# A minibinder interface with a Pseudomonadaceae head-tail joining protein

The starting design is a 68-residue helical minibinder that lies against the N-terminal helical region of its target, a head-tail joining protein from Pseudomonadaceae, and reaches the neighboring strands. Structures and outcomes alike are computed, not measured, with binding predicted from a model's rating of the interface.

Target sequence: MSFADLMDDMDAAIMASLNDGTGDYLNAAGAVLAGGVEVILDKDVERLDIVSGMVDRAVTITVRRHLLQPLDRKGSFRLDPADWGADGKTWHIDGIAEDDGHLITFYVVP

Starting binder sequence: PRRLRQRLNISDAILLAIRRSLRDAIRRVLTEPNPEGLTIKERLLQHASRQPPSTRGVYIMFVERMEA

The predicted pose of the binder on its target:
Amino acid sequence: MSFADLMDDMDAAIMASLNDGTGDYLNAAGAVLAGGVEVILDKDVERLDIVSGMVDRAVTITVRRHLLQPLDRKGSFRLDPADWGADGKTWHIDGIAEDDGHLITFYVVP
Amino acid sequence: PRRLRQRLNISDAILLAIRRSLRDAIRRVLTEPNPEGLTIKERLLQHASRQPPSTRGVYIMFVERMEA
């Protein structure tokens, strides 16, 4: 049992416990690369623009890194309105906020 | 309810601290002697049980869901 295996096990448990719902991960062409992906959607994030010094509101999606094979940084997460209400839309990746190889957090835009 | 994280009022900072604490416990399990012959999960539950009452339940919830 390696450290990486236990980290993945821990992060699977975290996401199973605290996800906000599930969605589909799409590549840039709109094809489904992974379905039923557990998502944490955070709409209360602040993003510092280093150039301007301004702080803007941002939205992030956190998922298990392992589920995104391959990683298409121009992809999106499709969240069904039936499950997500007003948040149910396709959220396009607009950068990586954090990636430690086990969990990945993307900045996303509608 | 779908949004357990919001109902438990777990901020990103709290989640990151719990995740870091469990990561450090995992490293100890892998590097320290196991004279009592406990399973990995049992050793992680000992760690979770020692946490403050305010977060102990979250630690236990995570560890109990692990497959280790």

Binder helices 2 and 4 cover a nonpolar stripe formed by target Phe3, Leu6, Met7, Met10, Ile14 and Leu18. Helix 3 meets the target's N-terminal end, and helix 1 sits near target Asp20. Each step makes one binder mutation in the baseline, the best design so far, and is judged against it.

## Helix 1 and the middle of helix 2

The first step puts glutamate in place of Arg5, and predicted affinity is about the same. The arginine forms a salt bridge with target Asp20 and a hydrogen bond to the backbone of target Leu41. Glutamate gives up both and brings a like charge near that aspartate, while still touching target Leu18. These contacts do not explain the lack of a penalty. Arg5 stays.

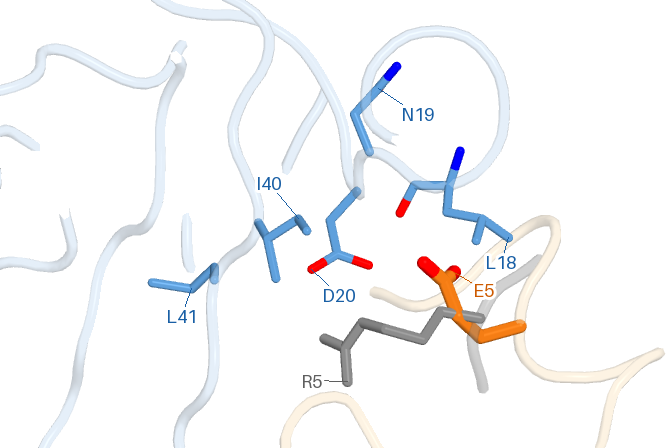
Glutamate (orange) in place of binder Arg5 (gray), with target residues including Leu18, Asp20 and Leu41 in blue. Throughout, dashed lines are the polar contacts of just the one model drawn; a bond that most other predictions lack is treated as absent in the text.

With phenylalanine in place of Arg23, the modelled interaction gets much weaker. The arginine, on helix 2, lies against target Phe3 and Met7. An aromatic ring might seem suited to such neighbors, but the variant cannot be placed reliably on the target. A rigid ring may fit poorly where a flexible, charged chain lay, and the mutation is dropped.

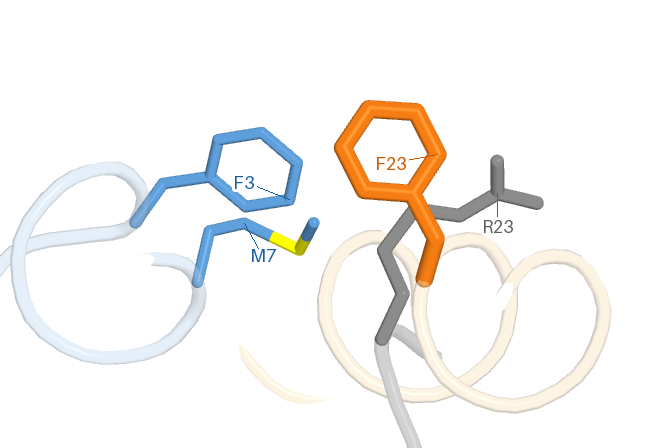
Phenylalanine in place of binder Arg23, with target Phe3 and Met7.

Asparagine in place of Arg23 is strongly disfavored by the calculation. Again, no dependable bound arrangement emerges. Since a large nonpolar residue and a small polar one both fail, the position probably needs arginine's reach toward target Phe3 and Met7, its positive charge, or both. Arg23 is retained.

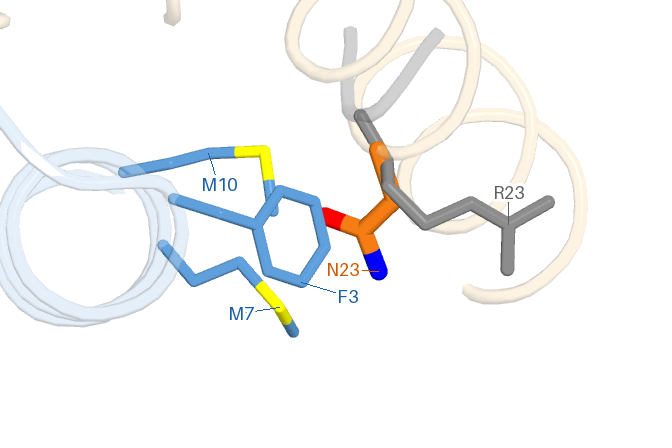
Asparagine in place of binder Arg23, with target Phe3, Met7 and Met10.

## The end of helix 4

Phenylalanine in place of Glu67 is predicted to be advantageous and enters the baseline. Glu67 engages target Asp9 through a backbone hydrogen bond, whereas the ring rests on target Leu6, plausibly extending coverage of the nonpolar stripe. Elsewhere, binder Asp12 approaches target Asp20, Ile40 and Asp42, while binder Arg5, Ile10 and Met61 lose contacts. Similar shifts accompany the neutral first step, so the new ring is the likelier source of the gain.

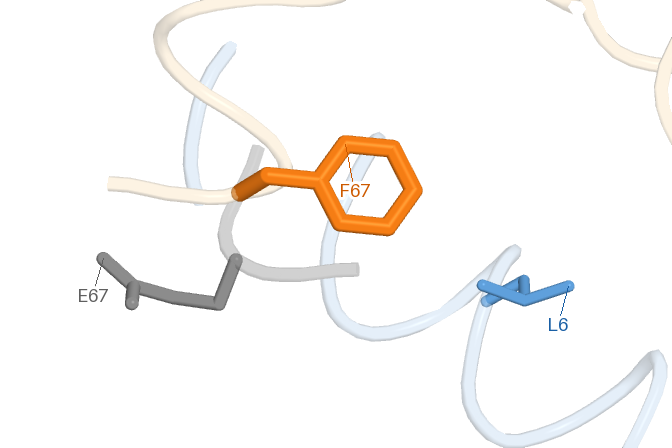
Phenylalanine in place of binder Glu67 beside target Leu6, with the old binder superimposed on the new pose.

## Helix 2 between the target's helix and strands

The design with tyrosine in place of Arg19 is far inferior by the score and is set aside. Arg19 lies against target Met10, Ile14 and Leu103 and forms salt bridges with target Asp11 and Asp100. Tyrosine offers nonpolar surface but no charge to pair with those acids, which may be why the model finds no convincing complex.

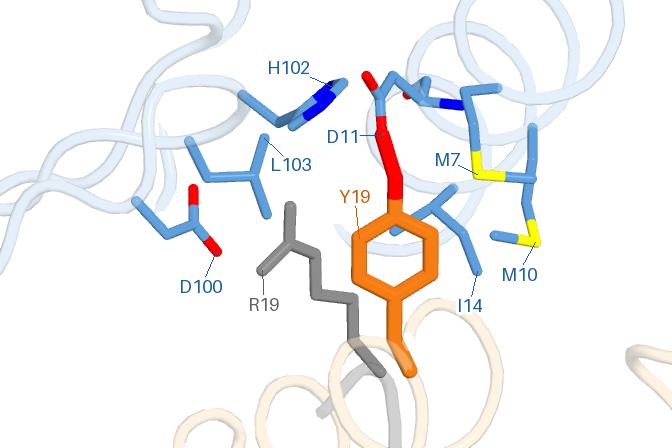
Tyrosine in place of binder Arg19, with target residues including Met10, Asp11, Ile14 and Asp100.

Methionine in place of Arg19 is predicted to be severely damaging. Its flexible chain could in principle mimic arginine's hydrocarbon stem, yet the binder's placement is again uncertain. Taken together, the two replacements suggest that nonpolar contact is insufficient here without the salt bridges. Arg19 remains.

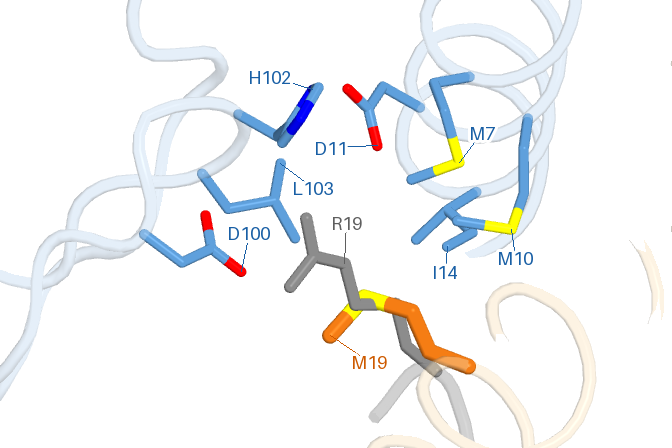
Methionine in place of binder Arg19, with target residues including Asp11, Ile14, Asp100 and Leu103.

## The face of helix 4

Predicted affinity is higher with isoleucine in place of Phe62, and this mutation is carried forward. Both side chains contact target Ile14 and Leu18, but binder Leu15 now also reaches target Ile14. The smaller, branched residue may let helices 2 and 4 settle more snugly around this nonpolar patch.

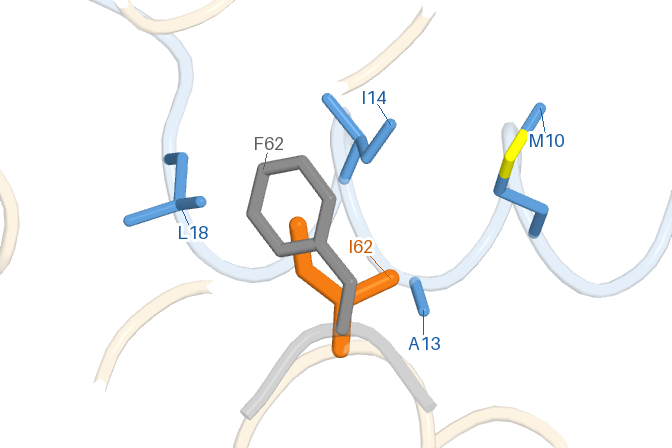
Isoleucine in place of binder Phe62, with target Met10, Ala13, Ile14 and Leu18.

Glutamate in place of Arg65 leaves the modelled interaction essentially unchanged. Arginine touches target Ser17 and hydrogen-bonds to it, while glutamate leans on target Ala13 instead. Neither that bond nor the positive charge appears essential. The baseline keeps Arg65.

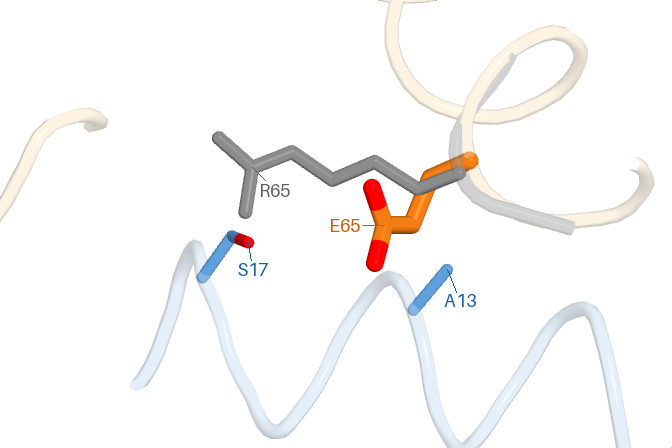
Glutamate in place of binder Arg65, with target Ala13 and Ser17.

## The start of helix 2

Threonine in place of Leu16 is predicted to be tolerated, without benefit. Leucine only grazes target Ile40 and Thr62, and threonine has no consistent partner, as expected of a peripheral position. Helix 4 gains some contact while binder Asp12 and Leu15 lose some. The mutation is not kept.

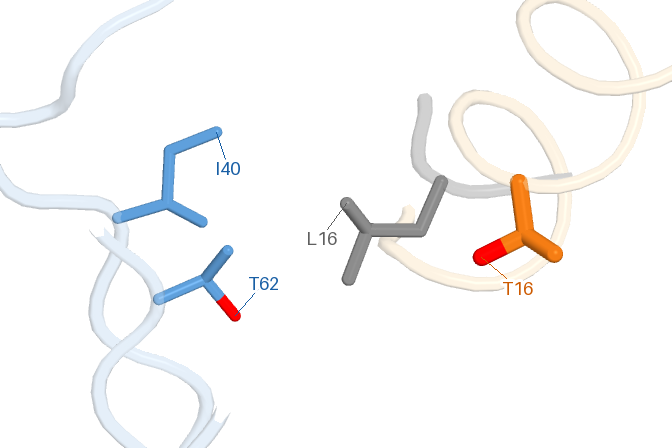
Threonine in place of binder Leu16, with target Ile40 and Thr62.

The calculation favors alanine in place of Asp12, which joins the baseline. The aspartate touches target Ile40 and Asp42, holding its negative charge close to target Asp20 and Asp42. Alanine still contacts target Asp42 but is uncharged. Because no new contact appears, relief of electrostatic repulsion is the likely explanation.

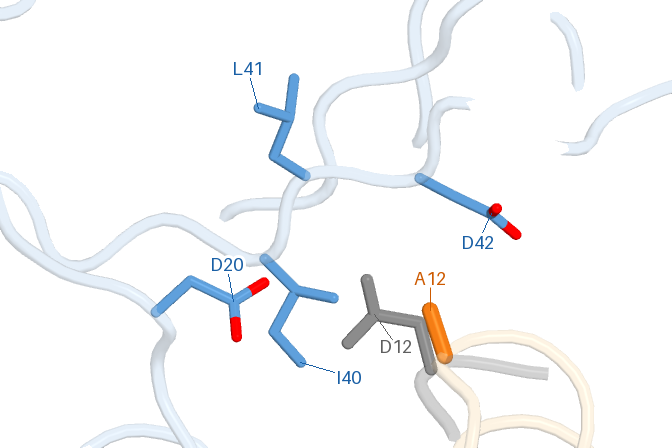
Alanine in place of binder Asp12, with target Asp20, Ile40, Leu41 and Asp42.

## The methionines of helix 4

With leucine in place of Met66, the design is about level by the score. Methionine spans target Leu6, Asp9 and Met10, and leucine keeps the latter two. A salt bridge also appears between binder Arg20 and target Glu98, with no net gain. Either nonpolar chain seems adequate, and Met66 stays.

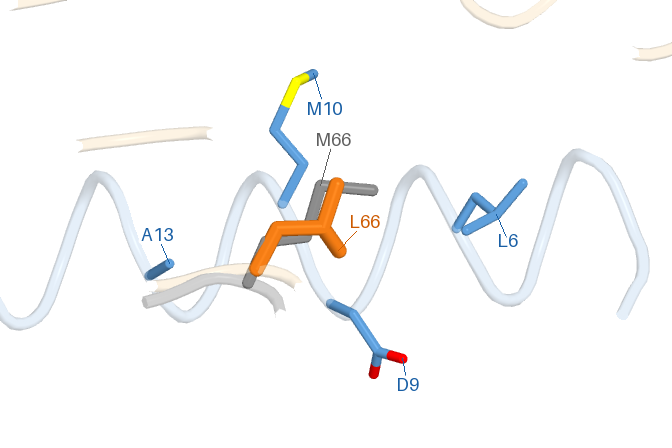
Leucine in place of binder Met66, with target Leu6, Asp9, Met10 and Ala13.

Glycine in place of Met61 makes little difference to predicted affinity. Its contact with target Leu18 disappears, and binder Arg65 trades its hydrogen bond to target Ser17 for contact with target Ala13. Binder Leu15 and Ile62 still cover target Leu18, which may make the methionine redundant. The baseline is unchanged.

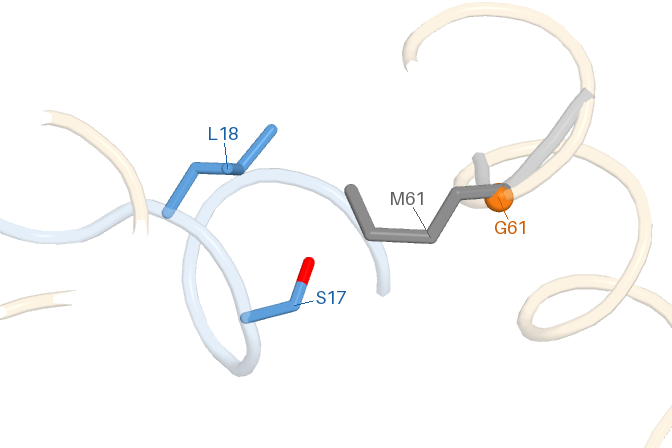
Glycine in place of binder Met61, with target Ser17 and Leu18.

## Helices 1 and 2 beside the target's strands

Lysine in place of Gln6 is neither favored nor disfavored by the calculation. Glutamine hydrogen-bonds to target Asp20, whereas lysine only brushes it and forms no salt bridge. An opposite charge nearby thus need not yield a useful ion pair. Gln6 is retained.

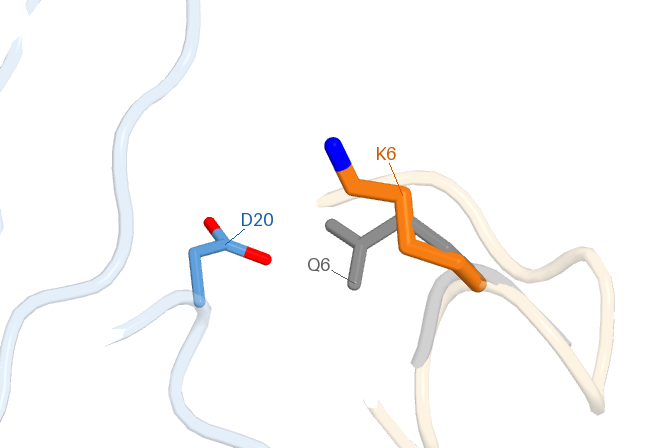
Lysine in place of binder Gln6, with target Asp20.

The modelled interaction holds steady with alanine in place of Leu16. In this baseline leucine makes marginal contact with target Thr62 and Leu103, which alanine loses. Among other shifts, binder Arg5 regains its hydrogen bond to target Leu41, and binder Arg23 loses a salt bridge it has acquired with target Asp100. As with threonine, the result suggests that Leu16 contributes little, though it stays.

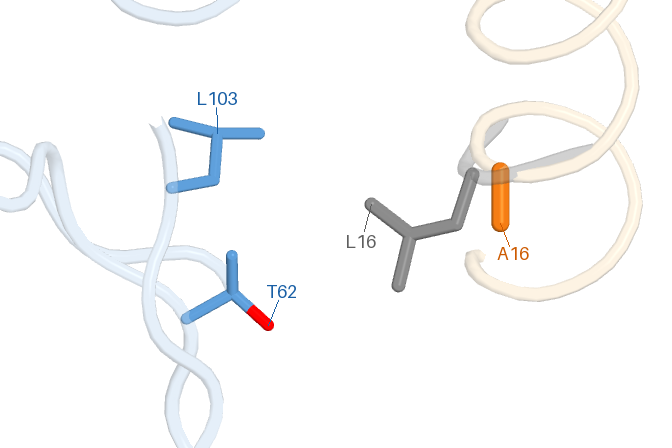
Alanine in place of binder Leu16, with target Thr62 and Leu103.

Histidine in place of binder Ala13 is predicted to be neutral and is not adopted. Both residues merely skim target Asp42, so the added bulk apparently finds little to engage. The salt bridge between binder Arg20 and target Glu98 appears again, still without overall benefit.

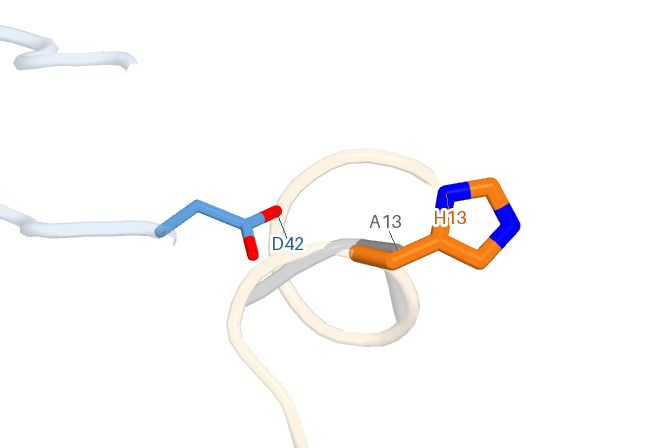
Histidine in place of binder Ala13, with target Asp42.

For glutamate in place of Gln6, predicted affinity is much as before. The hydrogen bond to target Asp20 is lost, as is the contact of binder Arg5 with target Leu18. With either charge tolerated, this position probably carries little of the interface. The baseline keeps its glutamine.

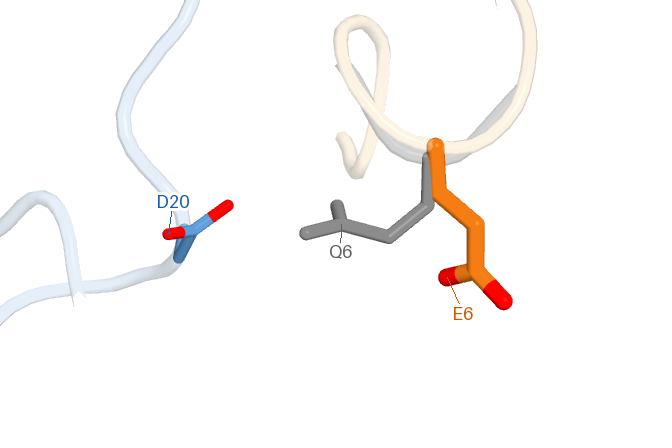
Glutamate in place of binder Gln6, with target Asp20.

## The whole interface

The best design of the series carries alanine in place of Asp12, isoleucine in place of Phe62 and phenylalanine in place of Glu67. It is far superior to the starting design by the score, and its interface is predicted with confidence.

Final binder sequence: PRRLRQRLNISAAILLAIRRSLRDAIRRVLTEPNPEGLTIKERLLQHASRQPPSTRGVYIMIVERMFA

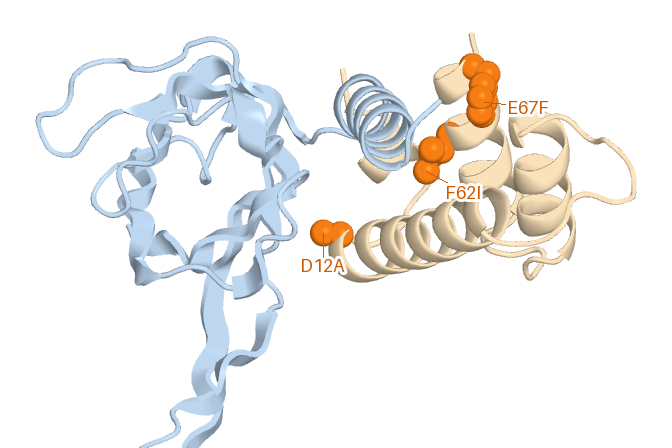
The final complex, with the target in pale blue, the binder in pale orange and side chains that differ from the start as orange spheres.

The predictions favor a binder that keeps arginine at positions 19 and 23. In the final complex, both lay their long chains against the target's nonpolar stripe and pair with target Asp100, and Arg19 also pairs with target Asp11. Every uncharged replacement tried at these positions is predicted to be very damaging.

Along the rest of the stripe, the calculation favors nonpolar side chains of suitable shape: isoleucine over phenylalanine at binder position 62, phenylalanine over glutamate at 67, and either methionine or leucine at 66. Binder Leu15, Leu22, Ile26 and Leu30 also line this surface, although no step tests them.

Near target Asp20 and Asp42, the predictions favor a small neutral residue at binder position 12 and argue against aspartate there. That preference is local, since glutamate is tolerated at binder positions 5 and 6. Those two positions, like 13, 16, 61 and 65, accept the mutations tried with little predicted effect.